The target is a VOC family protein from Nocardia.

Target sequence: MPNDMPSEGPAVPILPARDLAATLAFYARLGFATESYDAGYGFVQRHAIELHFAATPEHDPWRSAGMAYVPIDDVDRVYAAFVAAGVWRTDSGDPPCTDAELRRRWNIGEGLARITPPEDKPWGIREFALMDPNNNLLRFGRSS

Starting nanobody, numbered sequentially: EVQLVESGGGLVQAGGSLRLSCVASGITFSSNVQAWYRQPPGNERDWVATIYDGLTFYADSVKGRFTVSRDNAKNTLYLQMNSLEPEDTATYYCWDDRYQIWGQGTLVTVSS

Predicted starting complex, target first:
Amino acid sequence: MPNDMPSEGPAVPILPARDLAATLAFYARLGFATESYDAGYGFVQRHAIELHFAATPEHDPWRSAGMAYVPIDDVDRVYAAFVAAGVWRTDSGDPPCTDAELRRRWNIGEGLARITPPEDKPWGIREFALMDPNNNLLRFGRSS
Amino acid sequence: EVQLVESGGGLVQAGGSLRLSCVASGITFSSNVQAWYRQPPGNERDWVATIYDGLTFYADSVKGRFTVSRDNAKNTLYLQMNSLEPEDTATYYCWDDRYQIWGQGTLVTVSS
């Protein structure tokens, strides 16, 4: 049992959110506990995972550098939970909206939240990727 | 509009060669990871090759026969396929890792 006192915790990403309330609601559907300080800042927690969000109304999802790596033990289980919560799979033939709607959302920078299945990457990690509605790229993985 | 468009597929005899291209618009390849996947008829999509900066990686089934490359000036990803076998018959898809998007695919048919 590790009982060392934590003196230095993990870094916690602060990511942009074009619509903070909608972003928190998205993560709540994925099983995160959510909270906001005010209209400008919020955070989400699920098990040991913690992410913060700053309201950024002018965020352009197609010019985003918002990324985080999230180490987890059971990559396949967490993926399955997010799929069960309804995140659209990038390898699915059944998008949650019409082709015209998908193209419109894609082209005006609104993004469409999406998830890509786990696989063993050539760089030694088994991971899946989650894109949130802001095109923040979250990689959930562990060393293979 | 953000999209990846593959081209260069077609019908080829076993032992032949093809070069596939994937042109990106709305995003830039040059600082990111791209890959080729393929989906044989009636099967799931399989990884083929990845280019990561200057490094390349290949599935065992294609190593020595296929070469992935990228031309940053043309924003184009390539897959050179040599010594093609009937088992290489599939729709080939371009993939961009930063934005987690697929191209529409290009069909390669290798006849015996």
């Amino acid at each position: 049992m590790p009982n060392d006192m934590p003196s230095e915790g993990p870094a916690v990403p602060i990511l942009p959110a074009r619509d903070l309330a909608a972003t928190l609601a998205f993560y709540a559907r994925l099983g995160f506990a959510t909270e906001s300080y005010d209209a400008g800042y919020g955070f989400v927690q699920r098990h040991a995972i913690e992410l913060h969000f700053a309201a950024t109304p002018e965020h352009d999802p197609w010019r985003s550098a918002g990324m985080a790596y999230v180490p987890i033990d059971d990559v396949d289980r967490v993926y399955a939970a997010f799929v069960a919560a309804g995140v659209w799979r990038t390898d699915s033939g059944d998008p949650p909206c019409t082709d015209a709607e998908l193209r419109r959302r894609w082209n005006i920078g609104e993004g469409l939240a999406r998830i890509t299945p786990p696989e063993d990457k050539p760089w030694g990690i088994r991971e899946f990727a989650l894109m949130d509605p802001n095109n923040n790229l979250l990689r959930f993985g562990r060393s293979s | 509009e953000v999209q990846l468009v593959e081209s260069g597929g077609g019908l080829v005899q076993a032992g032949g060669s093809l070069r596939l291209s994937c042109v990106a618009s709305g995003i830039t390849f040059s600082s990111n990871v791209q890959a080729w996947y393929r989906q044989p008829p009636g099967n799931e999509r399989d990884w083929v090759a990845t280019i990561y900066d200057g490094l390349t990686f290949y599935a065992d089934s294609v190593k020595g026969r296929f070469t992935v490359s990228r031309d940053n000036a043309k924003n184009t990803l390539y897959l050179q396929m040599n010594s093609l076998e009937p088992e290489d018959t599939a729709t080939y898809y371009c993939w961009d890792d930063r934005y987690q998007i697929w191209g529409q695919g290009t069909l390669v048919t290798v006849s015996s």

All structures and binding changes here are computed predictions, not observations.

## Mutant 1

In the binder's CDR3, R98 hydrogen-bonds to the target's S64 backbone and contacts M67 and L137, while Q100 hydrogen-bonds to the target's T116 and lies against A129, M131 and L137. Is predicted binding preserved, improved or reduced following R98->M and Q100->F?

Greatly reduced, with no reliable placement of the binder. Losing both polar side chains probably costs their hydrogen bonds.

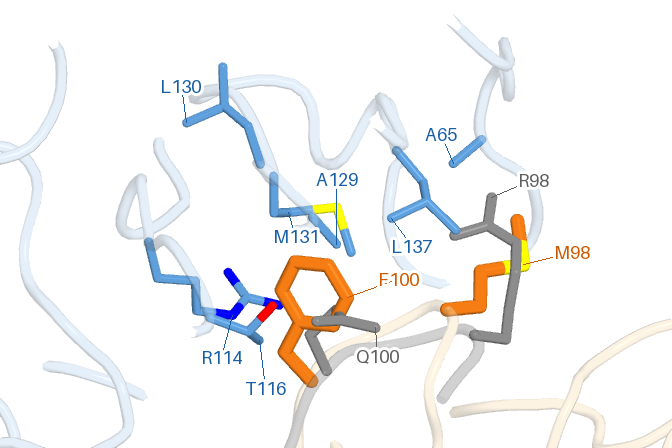
R98->M and Q100->F near T116, M131 and L137, with old side chains gray, new ones orange and target residues blue. Dashes in these pictures mark polar contacts in a single prediction; the text goes by what most predictions agree on, which may be fewer bonds.

## Mutant 2

CDR3's Y99 rests on the target's W62 and hydrogen-bonds to its backbone, while its own backbone bonds to the target's R114. What is the call on Y99->F: keep, cut or indifferent?

Keep; predicted binding improves, making this the current lead. F99 retains the W62 packing and R114 bond. The W62 hydrogen bond disappears, as does one from binder W102 to target T90, so the contacts don't explain the gain.

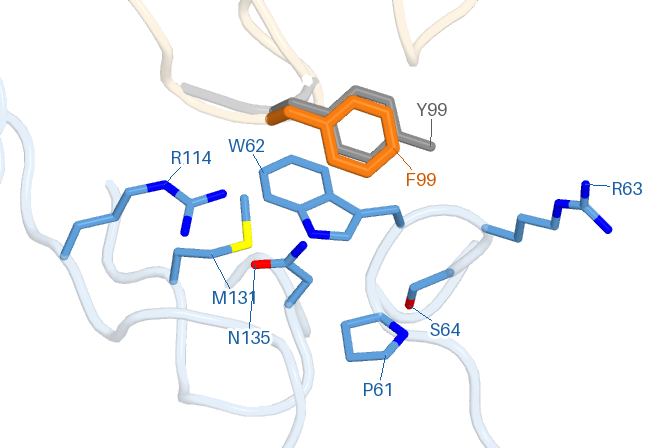
Y99->F beside target W62 and R114.

## Mutant 3

In this lead's model, R98 only grazes the target's M131 and L137, and neighbouring I101 brushes the target's R114. Which way does predicted affinity move with R98->Y and I101->P?

Sharply downward, and the model cannot settle on a complex. Tyrosine may fit poorly, or proline may distort CDR3.

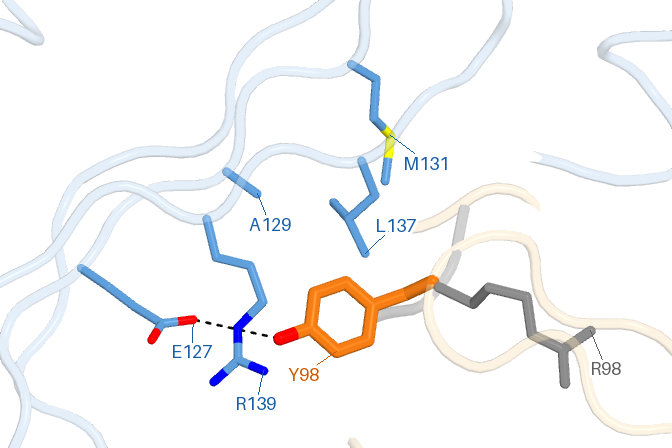
R98->Y near target M131, L137 and R139.

## Mutant 4

CDR1's V33 has no stable target contact in the current lead. What is the predicted binding consequence of V33->A?

Essentially unaltered binding, so valine stays. Alanine makes no lasting contact either, suggesting this position contributes little.

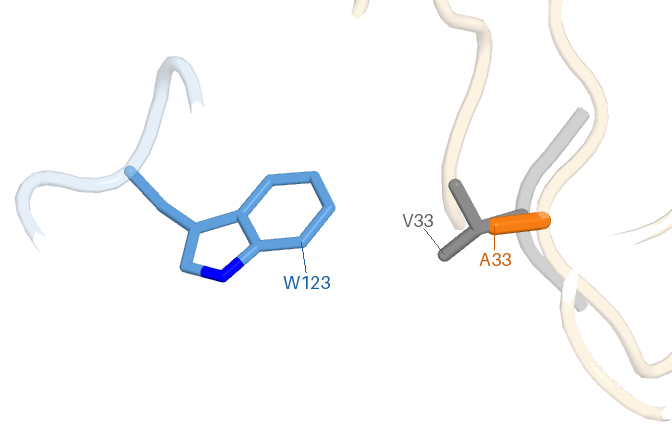
V33->A near target W123.

## Mutant 5

CDR2's F57 also lacks a persistent contact. Is predicted binding preserved, improved or reduced following F57->Y?

Preserved, and the lead stands. The added hydroxyl apparently finds no partner.

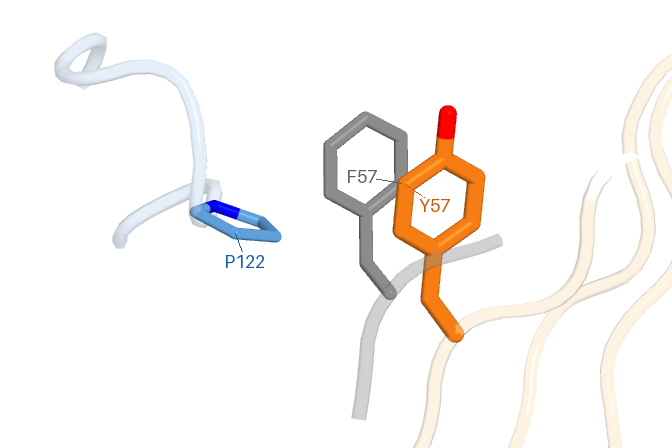
F57->Y near target P122.

## Mutant 6

Q100 hydrogen-bonds to the target's T116 beside A129, M131 and L137. Keep, cut or indifferent on Q100->K?

Cut; predicted binding worsens drastically, leaving no trustworthy pose. Lysine probably brings an unpaired charge into a largely nonpolar patch.

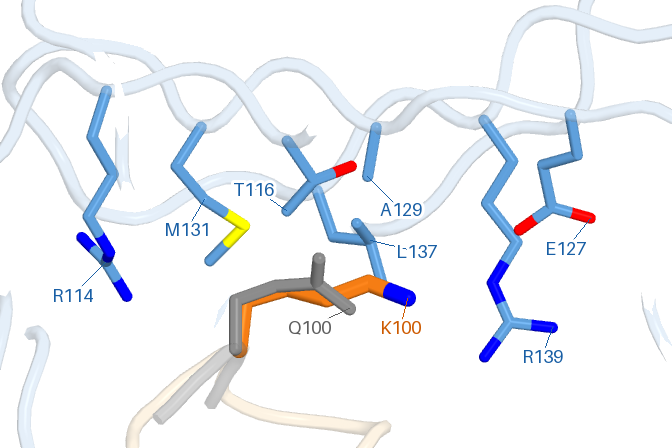
Q100->K among target T116, A129, M131 and L137.

## Mutant 7

Neither T50 nor F57 in CDR2 consistently touches the target. Where does predicted affinity go with T50->I and F57->W?

Upward, and both edits enter the current lead. Each new side chain meets the target's P122 and W123, plausibly burying those rings under more hydrophobic surface. The gain comes despite binder D46 nearing the like-charged target E119.

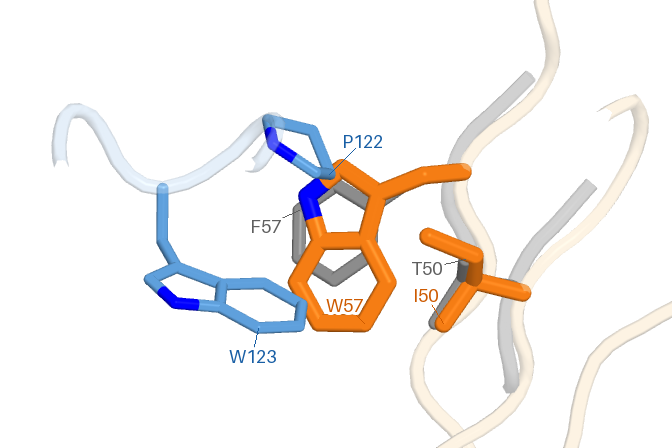
T50->I and F57->W at target P122 and W123.

## Mutant 8

CDR3's W95 leans on the target's T116. Q100 bonds to that threonine and, through its backbone, to the target's R114. What do W95->Q and Q100->H mean for predicted binding?

Reduced binding, so neither is adopted. Q95 has no regular contact, and H100 touches T116, A129 and M131 without either hydrogen bond. Those lost bonds are a likely cause.

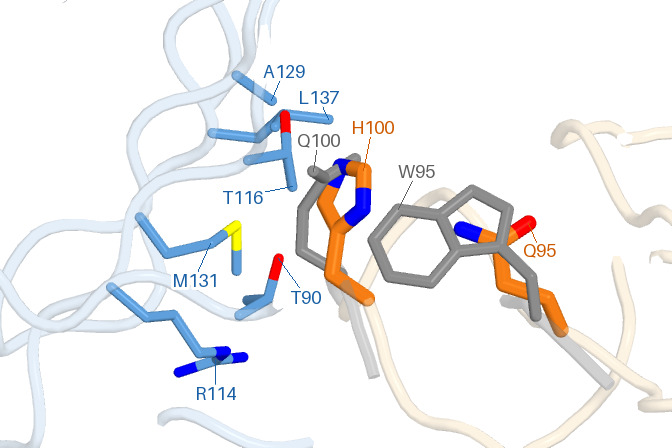
W95->Q and Q100->H around target R114, T116 and M131.

## Mutant 9

CDR1's G26 has no lasting contact, while W57 covers the target's P122 and W123. Do G26->Y and W57->I preserve, improve or reduce predicted binding?

They preserve it, and the lead is unchanged. Y26 reaches the target's W62, while I57 keeps only P122. A gain may offset a loss, or both may be minor.

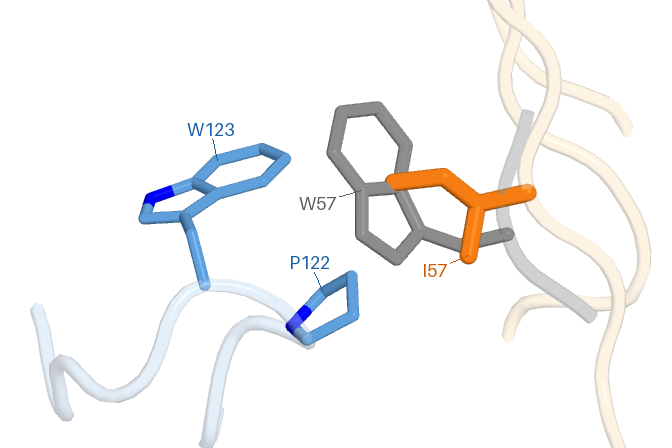
W57->I beside target P122 and W123.

## Mutant 10

R98 now hydrogen-bonds to the target's S64 side chain and the backbones of S64, G66 and N135. Q100 bonds to the target's R114 and T116. What is the verdict on R98->Y and Q100->K?

Cut; predicted binding is far weaker. The binder shifts, both new residues merely skim the target, and binder Y37 loses target E119. Q100->K was damaging alone, so tyrosine's share is unclear.

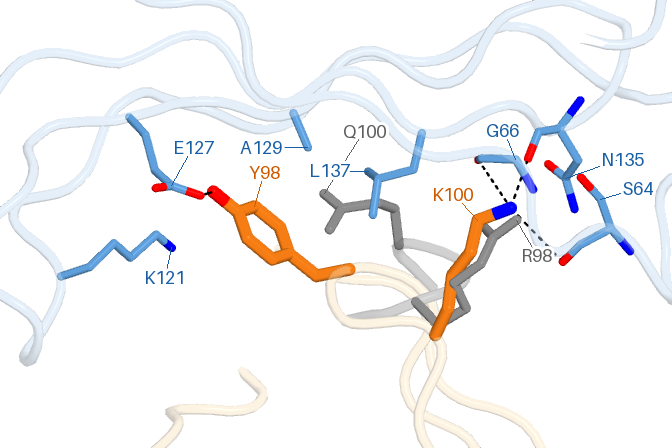
R98->Y and Q100->K near target S64, G66, N135 and L137.

## Mutant 11

The binder's I50 contacts the target's P122 and W123, and I101 now touches the target's W62. Which direction does predicted affinity take with I50->V and I101->V?

Downward, so both isoleucines stay. V50 reaches only P122 and V101 loses its contact. Binder W57 also leaves W123, and Q100 loses its R114 bond. Shorter side chains probably loosen the fit.

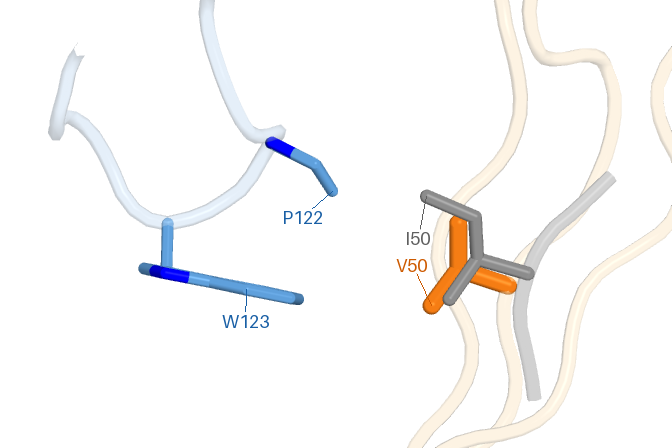
I50->V beside target P122 and W123.

## Mutant 12

Q100's amide sits by the target's T116, A129, M131 and L137. How would you summarise the predicted effect of Q100->E?

Greatly reduced binding. The binder moves, E100 touches the target's T90 and T116 without hydrogen bonding, and Y37 loses E119. Glutamate nearly matches glutamine in shape, so its charge and inability to donate a side-chain hydrogen bond are the likely problems.

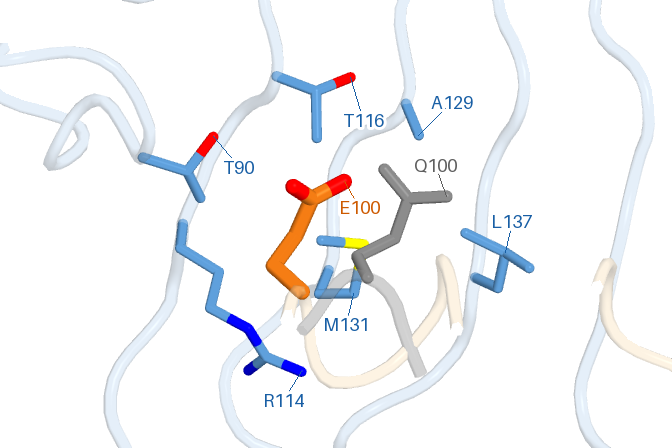
Q100->E near target T90, T116 and M131.

## Mutant 13

CDR1's Q34 makes no stable target contact, and W95 rests against the target's T116. Is predicted binding preserved, improved or reduced following Q34->M and W95->Q?

Improved, and both join the current lead. Neither new residue holds a contact, but framework R45 now hydrogen-bonds to the target's T90 and touches D91, while D46 no longer sits near E119. The benefit seems indirect and cannot be assigned to either edit. It also points to Q100->H as the likelier liability in mutant 8.

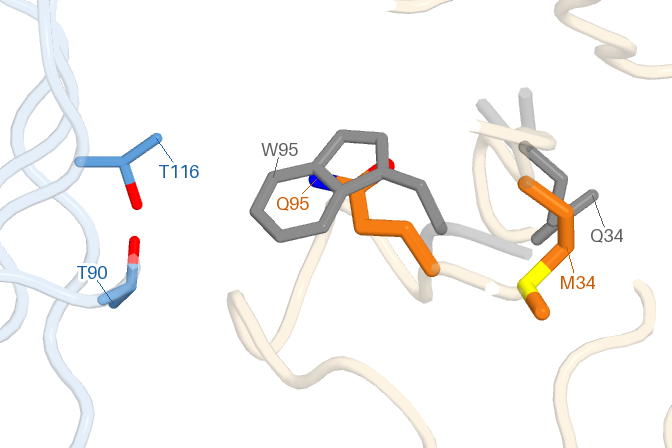
Q34->M and W95->Q with target T90 and T116.

## Mutant 14

F99 lies on the target's W62, Q100 bonds to the target's T116, and both backbones bond to R114. Keep, cut or indifferent on F99->V and Q100->S?

Cut; predicted binding falls steeply, with no dependable pose. Valine gives up the aromatic ring, and serine may be too short to replace glutamine.

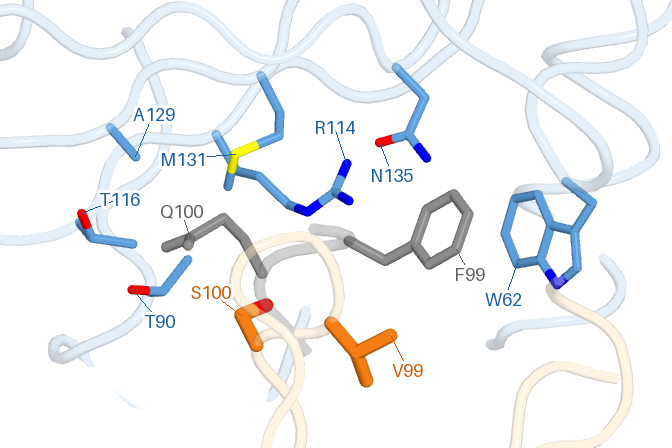
F99->V and Q100->S near target W62, R114 and T116.

## Mutant 15

W57 spans the target's P122 and W123, while R98 bonds to the target's S64, G66 and N135. Which way does predicted affinity move with W57->L and R98->L?

Far downward, and the binder's position becomes uncertain. Since isoleucine was tolerated at 57 alongside G26->Y, suspicion falls on L98, which cannot make arginine's hydrogen bonds.

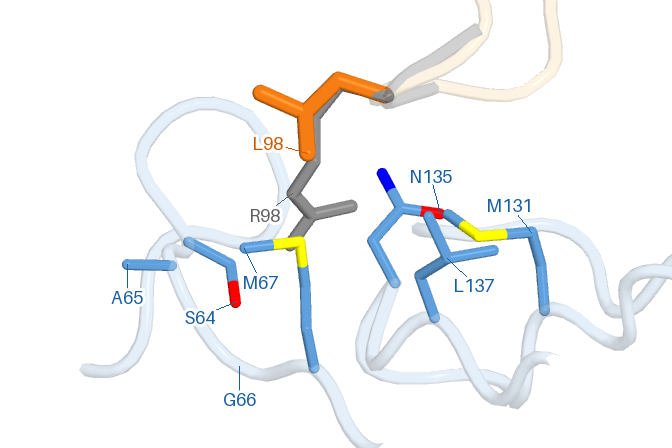
R98->L, laid onto the lead's pose, near target S64, G66 and N135.

## Mutant 16

F99 contacts the target's W62 and bonds through its backbone to R114. What is the predicted consequence of F99->Y?

Essentially unaltered binding, so phenylalanine stays. The hydrogen bond to W62's backbone returns without evident benefit. Together with mutant 2, this suggests the hydroxyl is dispensable.

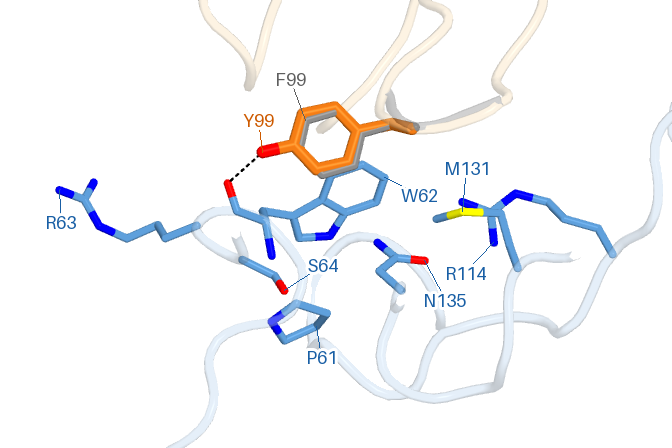
F99->Y beside target W62 and R114.

## What this target wants

The best design carries Q34->M, T50->I, F57->W, W95->Q and Y99->F. It is predicted to bind far better than the starting nanobody, with a confidently modelled interface.

Final sequence: EVQLVESGGGLVQAGGSLRLSCVASGITFSSNVMAWYRQPPGNERDWVAIIYDGLTWYADSVKGRFTVSRDNAKNTLYLQMNSLEPEDTATYYCQDDRFQIWGQGTLVTVSS

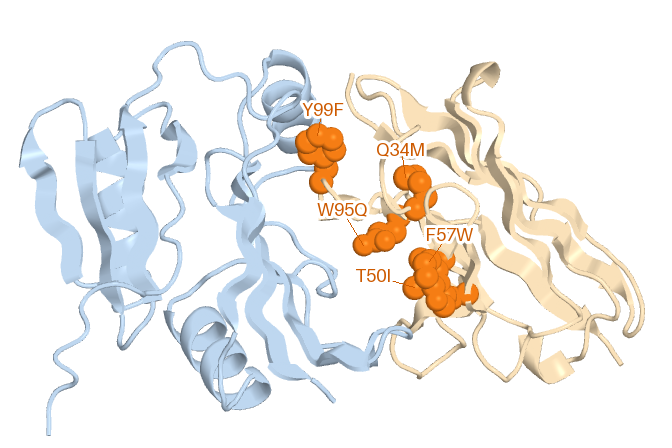
The final complex, with the target pale blue, the binder pale orange and changed side chains as orange spheres.

The predictions favor a CDR3 with arginine at 98 bonding to the target's S64, G66 and N135, an aromatic ring at 99 against W62, and neutral glutamine at 100 bonding to T116. Binder D97 pairs with target R139 and framework Y37 bonds to target E119, though neither was varied.

In CDR2, they favor sizeable hydrophobic side chains, I50 and W57, over the target's P122 and W123. They also favor M34 with Q95, a pairing that accompanies binder R45 reaching target T90.

The edits to avoid are either charge at binder position 100 and, less certainly, any other replacement of Q100 or R98, or shortening I50 and I101 together. Every mutant that changes R98 or Q100 is predicted to bind worse, although R98 is never changed alone.